Side-chain swaps in a minibinder against a DUF982 protein

The target is a DUF982 domain-containing protein from Mesorhizobium alhagi: MATLEDRPFDQGVCVHGLRAGDVCNISSAREAAEWLVYEWPAETKNSDKARDARQACLAALEGAGETEDARLAFRAAAKEAGIFIGDVDRVPARDMKRKR

The starting design is a minibinder of 84 residues: SMEELERAVRELMRRVEAGEPVGNDDFIRAVEEWLREYAPGGVTEEQVKLIYSIGVKLALLYPNHFNYRDIVERLSKVLSRYRN

Predicted starting complex, target first:
């Protein structure tokens, strides 16, 4: 069993939360996984896309899957759930280190 | 060793996939049994991290069987008894 480590997305996925007015830019595999578990609409929580997204996020956290595959799976599940707002362009990872 | 816990967790996963009613209580009991048998003198930070990672994995794979927040809270309580 591998220890899980967070994987930042190259491009964020902006989504609505369950509470009115809540908006979040999901920018990592861990954030996506937590949103899928805690903030997901009940109508689609058990859908094939939601399950695929949780599995892709887990694979990325384990270092066994591609981080972009997790982002795309999360994005597709968010569209199905009706909570997808848009993509958020990020500064390249090299430039992100510069900021901190 | 952690191999025994991992074997117990794999059995829980097989039971879930077979449609059995497995949940947080079963995982926490497996961790408690492992602690009493293999870590009576305490756990290392590496062991703690791995146990938490196993719990998160179960909640992501089987969200209708395991609740991530409840697992994290209960593990914190159980593991506090074995920290040195």
């Amino acid at each position: 069993m591998a220890t899980l480590e967070d994987r930042p997305f190259d491009q964020g996925v902006c989504v609505h939360g369950l509470r009115a007015g809540d908006v979040c830019n999901i920018s990592s595999a861990r954030e996506a996984a937590e949103w899928l578990v805690y903030e997901w609409p009940a109508e689609t929580k058990n859908s094939d896309k939601a399950r695929d997204a949780r599995q892709a996020c887990l694979a990325a956290l384990e270092g066994a899957g591609e981080t972009e595959d997790a982002r795309l799976a999360f994005r597709a599940a968010a569209k199905e759930a009706g909570i997808f707002i848009g993509d958020v362009d990020r500064v390249p990872a090299r430039d992100m280190k510069r900021k901190r | 060793s952690m191999e025994e816990l991992e074997r117990a967790v794999r059995e829980l996963m097989r039971r879930v996939e077979a449609g059995e009613p497995v949940g947080n209580d079963d995982f926490i009991r497996a961790v408690e049994e492992w602690l009493r048998e293999y870590a009576p003198g305490g756990v290392t930070e590496e062991q703690v991290k791995l146990i938490y990672s196993i719990g998160v994995k179960l909640a992501l794979l089987y969200p209708n069987h395991f609740n991530y927040r409840d697992i994290v809270e209960r593990l914190s309580k159980v593991l506090s008894r074995y920290r040195n």

The site is a helical surface of the target, where Ala33, Tyr38 and Leu58 lie among the charged Glu34, Arg54 and Glu62, together with loop residues such as Met1, Leu4 and Asn46. The binder meets it mainly with its third and fourth helices and the loop between them. All structures and changes in binding described here are predicted, not measured. Each variant is made from the best design so far and compared with it, and its swaps are carried forward only if it improves on that design.

What happens with Leu61→Met in the binder's third helix, where the leucine rests against target Leu58? Predicted affinity is lower. Methionine still reaches Leu58, so the contacts alone do not explain the drop. A branched leucine may fit this spot more snugly than a flexible, unbranched chain.

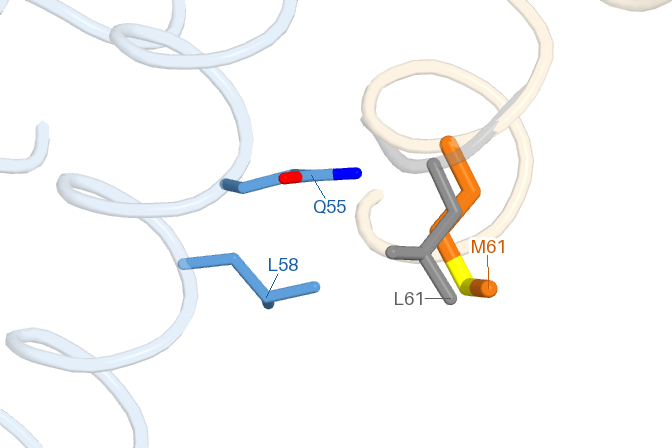
Leu61→Met beside target Gln55 and Leu58, with the old side chain in gray, the new one in orange and target residues in blue. Throughout, dashed lines are the polar contacts of just the one model drawn; the discussion ignores those that don't recur across predictions.

How does the binder fare with Leu61→Asn and Tyr68→Leu together? Leu61 touches target Leu58, while Tyr68, in the fourth helix, hydrogen-bonds to target Glu34 and lies against both Glu34 and Tyr38. The variant has much lower predicted affinity, and no reliable bound structure emerges. Asparagine is a polar partner for a leucine, and leucine lacks tyrosine's hydroxyl and ring, so either swap could be responsible.

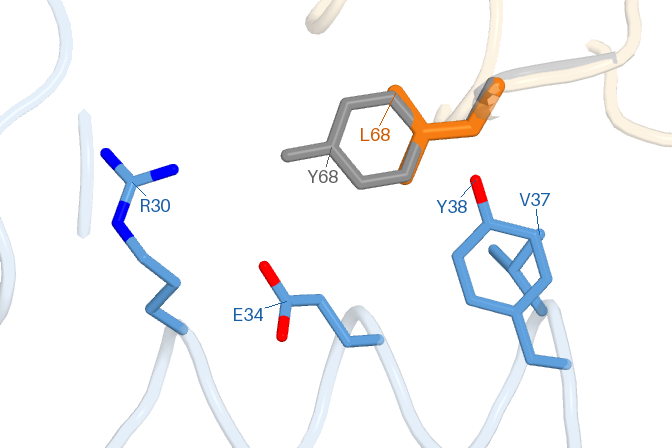
Tyr68→Leu laid onto the earlier design's pose, with target Arg30, Glu34, Val37 and Tyr38.

What does Pro21→Asp do, at a binder loop position that has no lasting contact with the target? Predicted affinity is essentially unchanged, and the proline stays. Aspartate makes no lasting contact either, which probably explains why the added charge and freer backbone matter so little.

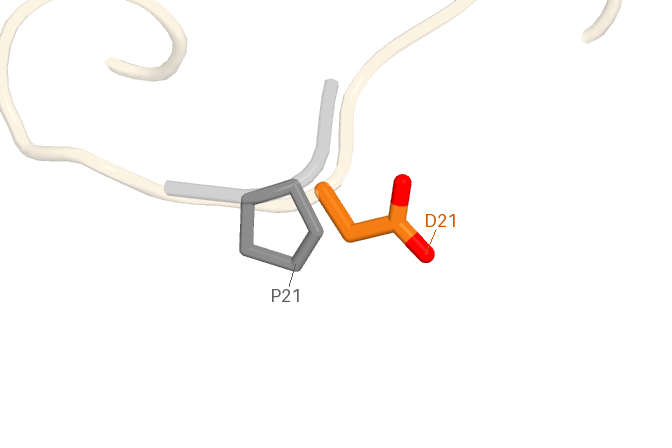
Pro21→Asp, with no target residue near enough to be drawn.

What comes of pairing Asn64→Thr with Arg69→Ile? Asn64, in the loop after the binder's third helix, hydrogen-bonds to target Asn46, and Arg69, in the fourth helix, lies against target Tyr38. Predicted affinity is far lower, and the binder cannot be placed with confidence. Threonine may not reproduce the amide's hydrogen bond, and isoleucine has neither the reach nor the charge of arginine, but the two effects cannot be separated.

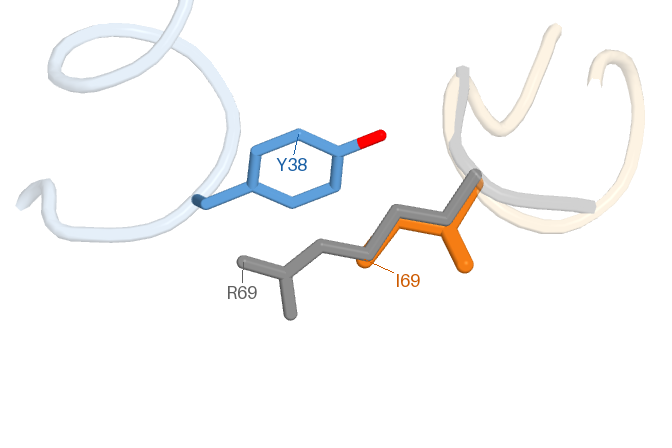
Arg69→Ile superimposed on the earlier design's pose, next to target Tyr38.

And if the only swap is Arg69→Glu, replacing the side chain that rests on target Tyr38? This gives much lower predicted affinity, with no trustworthy structure from which to read new contacts. The swap reverses a charge near the target's acidic Glu34 and Glu39, so repulsion is a plausible cause. Glutamate is also generally a poorer partner than arginine for the face of an aromatic ring.

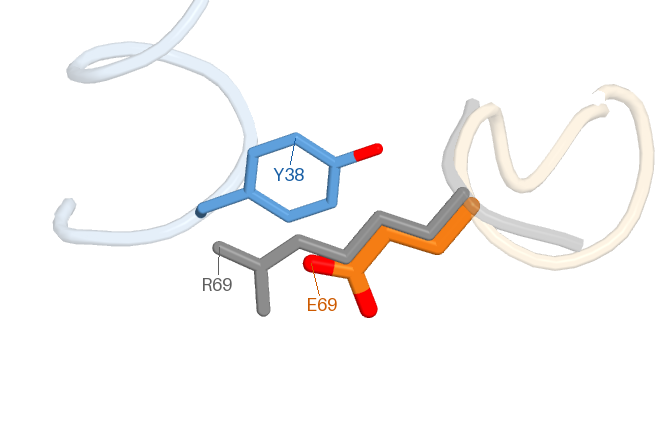
Arg69→Glu and target Tyr38, with the variant laid onto the earlier design's pose.

How does Leu61→Tyr play out, at the binder position that touches target Leu58? Predicted affinity is much lower, and the bound arrangement is uncertain. The ring may be too bulky for the space. Taken with the methionine result, this suggests that the position depends on shape as well as on nonpolar character.

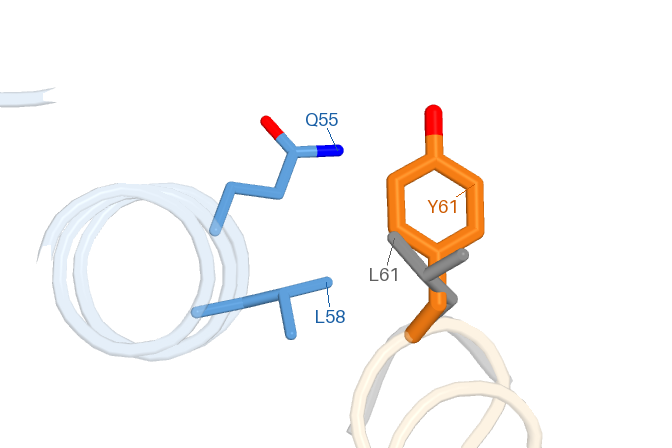
Leu61→Tyr placed on the earlier design's pose, near target Gln55 and Leu58.

What is the effect of Pro63→Trp with Tyr68→Trp? The binder's loop proline sits against target Arg54, and its tyrosine contacts target Tyr38 and hydrogen-bonds to Glu34. The pair has lower predicted affinity, and where the tryptophans would settle is unclear. Losing proline could loosen the loop, and an indole cannot offer a hydrogen bond from the same place as tyrosine's hydroxyl, though neither swap is tested alone.

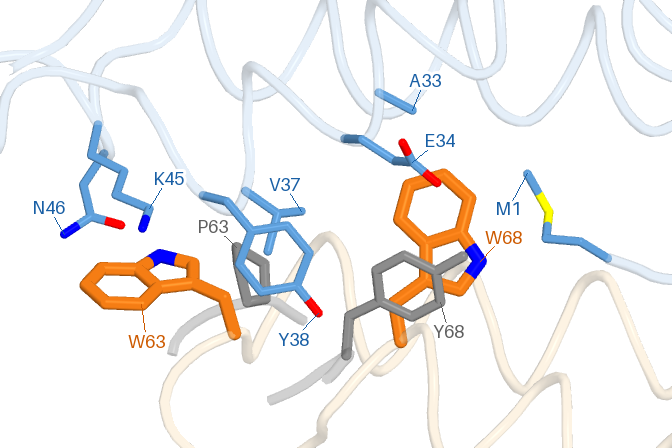
Tyr68→Trp and Pro63→Trp, with target residues including Glu34, Val37, Tyr38, Lys45 and Asn46.

What follows from Leu50→Gln together with His65→Gln? Leu50, in the binder's third helix, only grazes target Met1, Ala2 and Thr3, and the loop residue His65 has no persistent partner on the target. Predicted affinity is higher, and this variant becomes the best design so far, with both swaps carried forward.

Neither glutamine makes a lasting contact with the target. Elsewhere, binder Ala59 now meets target Val37 and binder Leu60 gains packing against Val37 and Arg54, while binder Val56 loses its contact with target Leu4. The third helix may be seated a little differently, so the benefit looks indirect and cannot be assigned to either swap.

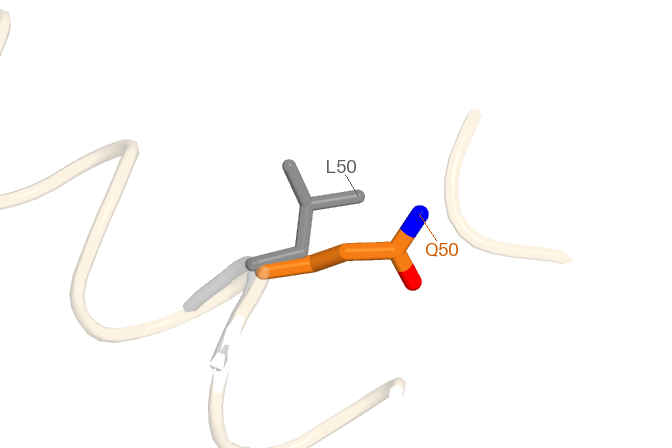
Leu50→Gln, with the old binder laid onto the new pose and no target residue close enough to show.

What does Lys57→Arg do in the third helix, where the lysine lies along target Leu58 and forms a salt bridge with Glu62? Predicted affinity is much lower. Arginine keeps both interactions and also touches target Met1, and binder Val56 regains target Leu4. However, binder Ala59 loses target Val37, and binder Arg69 loses a salt bridge that it makes with target Glu39 in the best design so far. The larger charged group may shift the binder at the expense of contacts farther away.

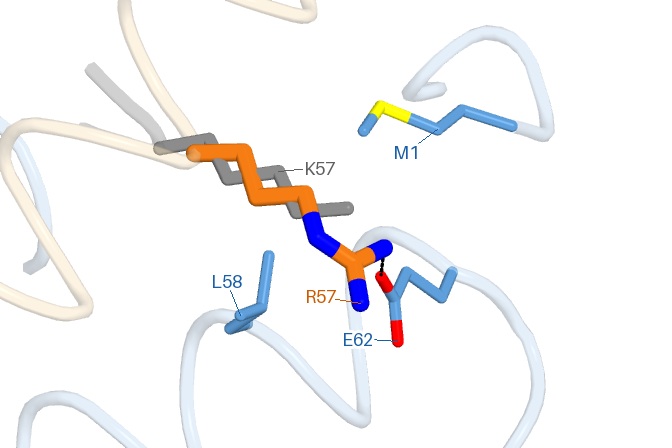
Lys57→Arg with target Met1, Leu58 and Glu62.

Suppose Lys57→Arg, beside target Leu58 and Glu62, comes with Ser76→Ala, at a fourth-helix position without a regular target contact? Again the predicted affinity is far lower. Arginine retains the lysine's partners, and Ala76 finds none. Binder Val56 regains target Leu4 and binder Arg69 adds a backbone hydrogen bond with target Tyr38, but the packing of binder Ala59 and Leu60 against target Val37 disappears, as does that of Leu60 against Arg54. Given its effect alone, arginine is the likely cause.

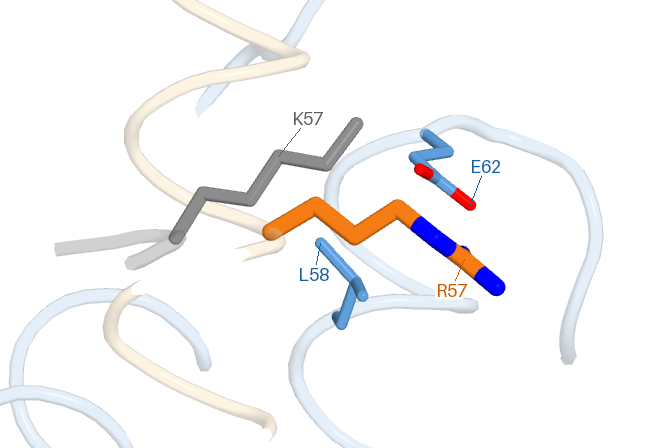
Lys57→Arg in the variant carrying Ser76→Ala, with target Leu58 and Glu62.

How do Pro21→Asp and Lys57→Arg behave in combination? The proline has no steady partner on the target, while the lysine contacts Leu58 and Glu62. The result is much lower predicted affinity. Asp21 stays unengaged and Arg57 keeps the salt bridge and packing, but binder Ala59 and Leu60 come away from target Val37, and binder Pro63 loses a backbone hydrogen bond with target Lys45. The recurring loss at Val37 suggests that arginine disturbs how the helix sits, even though the charge is conserved.

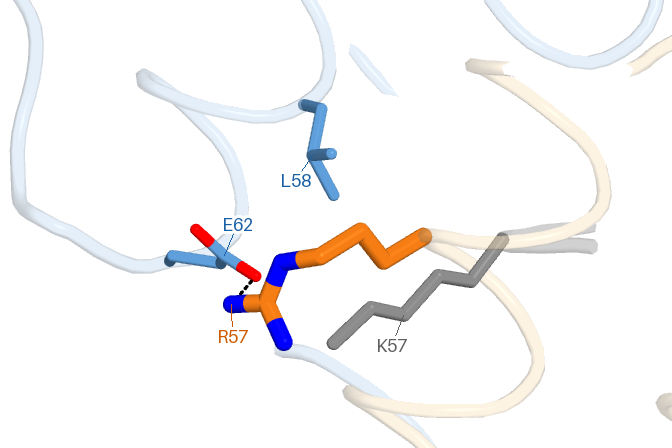
Lys57→Arg in the variant carrying Pro21→Asp, beside target Leu58 and Glu62.

What about Glu46→Asn with Arg69→Glu? Glu46, in the binder's third helix, just brushes target Thr3, whereas Arg69 lies against target Tyr38 and Glu39 and forms a salt bridge with the latter. Predicted affinity is far lower, and the complex has no dependable structure. Putting an acid opposite Glu39 probably turns attraction into repulsion, in line with Arg69→Glu alone in the starting design. The part played by Asn46 is unknown.

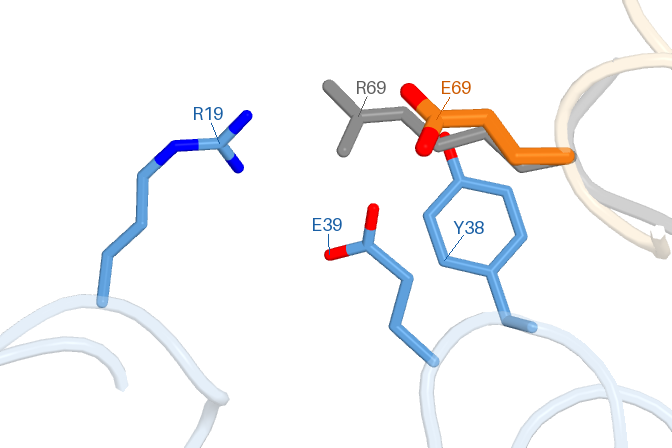
Arg69→Glu overlaid on the earlier design's pose, with target Arg19, Tyr38 and Glu39.

What happens when the third helix takes both Val56→Glu and Leu60→Trp? Val56 only skims target Arg30, Ala33 and Glu34. Leu60 nestles among target Ala33, Val37, Arg54 and Leu58 and makes a backbone hydrogen bond with Arg54. This variant's predicted affinity is much lower, and its placement is unresolved. Tryptophan may overfill the leucine's pocket, glutamate may be repelled by Glu34, or both may contribute.

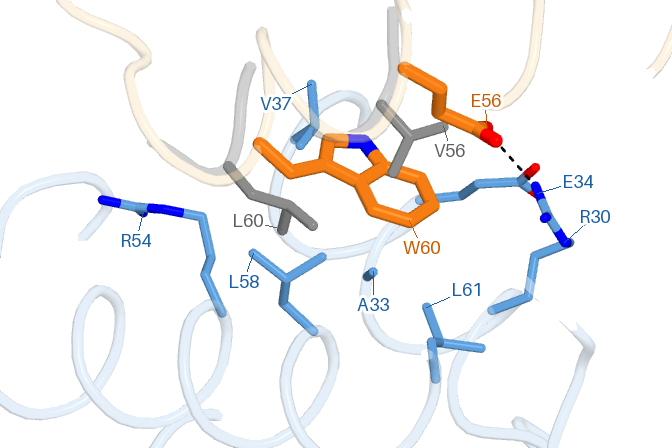
Leu60→Trp and Val56→Glu among target Arg30, Ala33, Glu34, Val37, Arg54, Leu58 and Leu61.

Where does Lys57→Arg lead when joined by Ala59→Ser? The lysine contacts target Leu58 and Glu62, and the alanine, also in the third helix, touches target Val37. Predicted affinity comes out far lower, with too uncertain a structure to assign contacts. Arginine could account for this by itself, so the variant says little about serine, although a hydroxyl is an unlikely match for valine.

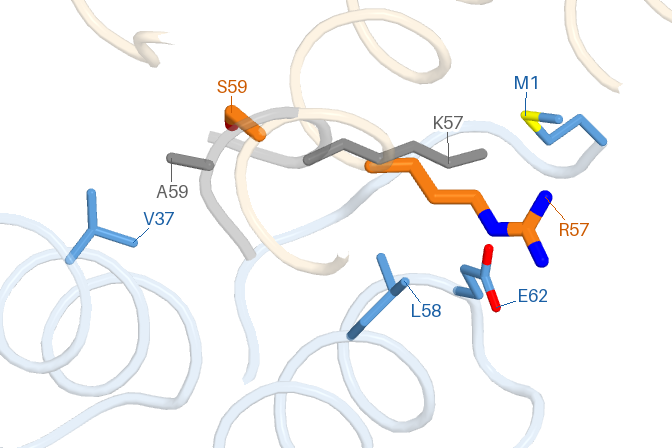
Lys57→Arg and Ala59→Ser, with target Met1, Val37, Leu58 and Glu62.

How does Leu61→Met fare now that the binder carries Gln50 and Gln65, with its leucine still against target Leu58? Here predicted affinity is much lower. Methionine no longer packs against Leu58 and makes only glancing contact with target Arg54. That lost packing may be why the same swap costs more than it does in the starting design.

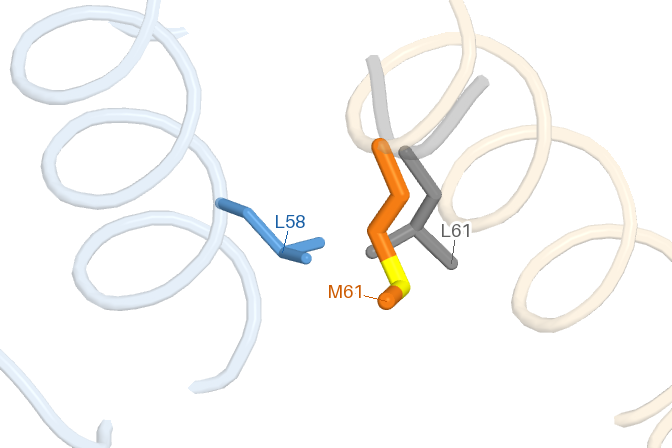
Leu61→Met next to target Leu58.

What does Leu60→Glu do by itself, at the position surrounded by target Ala33, Val37, Arg54 and Leu58? It leaves predicted affinity far lower and yields no convincing bound structure. Although Arg54 offers an opposite charge, the pocket is mostly nonpolar. Burying a carboxylate means stripping away its water, which probably costs more than any salt bridge could return.

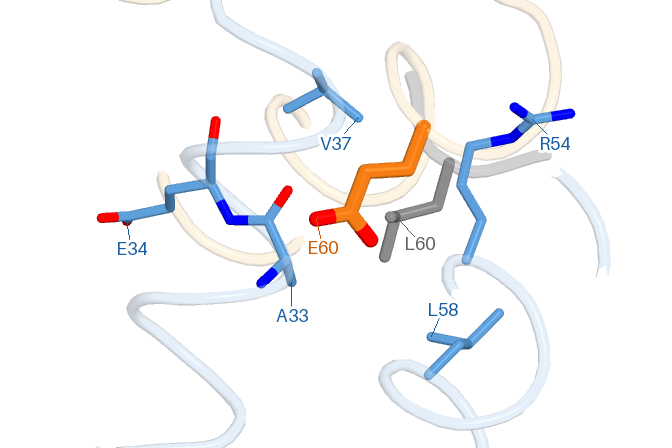
Leu60→Glu set onto the earlier design's pose, with target Ala33, Glu34, Val37, Arg54 and Leu58.

What is the effect of Val56→Leu, where the third-helix valine only skims target Arg30, Ala33 and Glu34? Predicted affinity is much higher, and Leu56 joins the two glutamines in the best design so far. Leucine packs against the same residues that valine scarcely reaches. Its extra carbon probably closes a gap, covering Ala33 and the nonpolar stems of Arg30 and Glu34 without adding charge. Leucine also favors a helix more than valine does, which may help.

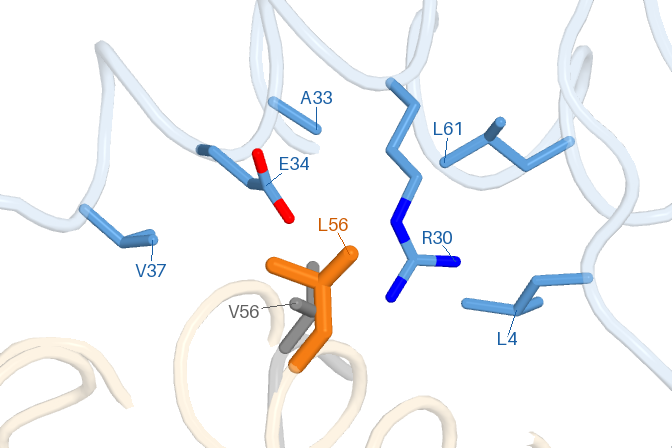
Val56→Leu with target Leu4, Arg30, Ala33, Glu34, Val37 and Leu61.

And Ala59→Ile, one turn along the helix, where the alanine touches target Val37? Predicted affinity is lower. Isoleucine still contacts Val37, but binder Ser53 loses a hydrogen bond to target Arg30, binder Leu56 loses target Ala33, and binder Leu60 loses Val37. Since alanine already reaches the target, extra bulk may prop the helix away from its other partners.

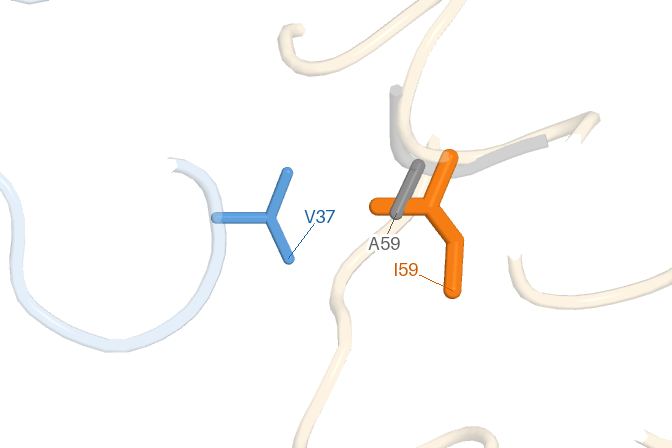
Ala59→Ile beside target Val37.

What results from Arg10→Ile with Leu60→Phe? Arg10, in the binder's first helix, makes only slight contact with target Met1, while Leu60 occupies the pocket of target Ala33, Val37, Arg54 and Leu58. The predicted affinity is much lower, and the new contacts cannot be established. A rigid ring may fit the pocket poorly, which agrees with the other variants that replace Leu60, but a contribution from Ile10 cannot be excluded.

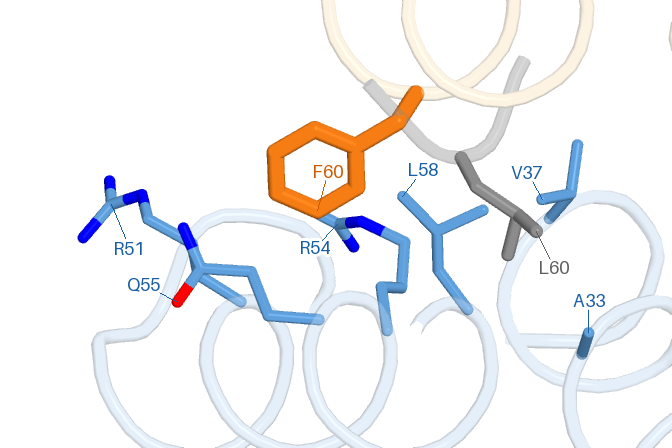
Leu60→Phe among target Ala33, Val37, Arg51, Arg54, Gln55 and Leu58.

The best design overall carries Leu50→Gln, Val56→Leu and His65→Gln. Its predicted affinity is much higher than that of the starting design, and its interface is modelled with confidence.

Its sequence is: SMEELERAVRELMRRVEAGEPVGNDDFIRAVEEWLREYAPGGVTEEQVKQIYSIGLKLALLYPNQFNYRDIVERLSKVLSRYRN

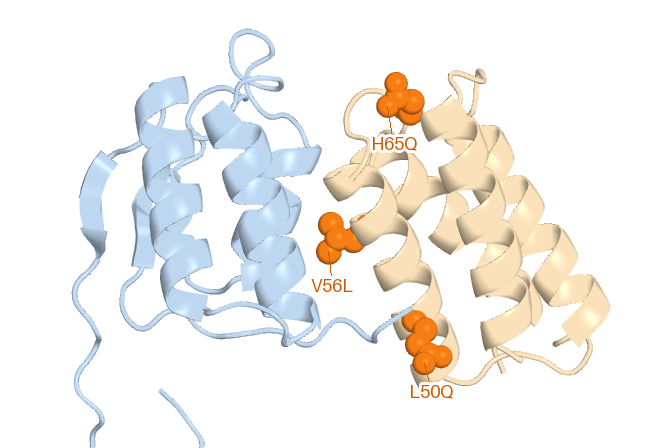
The whole final complex, with the target in pale blue, the binder in pale orange and the side chains that differ from the start as orange spheres.

For this target, the predictions favor a helix bearing closely fitted nonpolar side chains. Binder Leu56 covers target Arg30, Ala33 and Glu34; binder Leu60 sits among target Ala33, Val37, Arg54 and Leu58; and binder Leu61 also meets Leu58. A small alanine at binder position 59 suits target Val37. Glutamines at binder positions 50 and 65 are favored as a pair, apparently for indirect reasons.

Around this core, the predictions favor positive charges facing the target's acids: lysine at binder position 57 for Glu62, and arginine at 69 for Glu39 and the neighboring Tyr38. The final model also has hydrogen bonds from binder Glu6, Ser53, Asn64 and Tyr68 to target Met1, Arg30, Asn46 and Glu34, respectively, and binder Pro63 rests against target Arg54, though no variant isolates these contributions.

The swaps to avoid, as computed, are arginine at 57, isoleucine at 59, glutamate at 60 or 69, and methionine or tyrosine at 61. Aromatic rings at 60 and replacements for Tyr68 also look unfavorable, on the weaker evidence of paired swaps. Added size raises predicted affinity at position 56, where the side chain falls just short of the target, while the variants that enlarge a side chain already packed against it all have lower predicted affinity.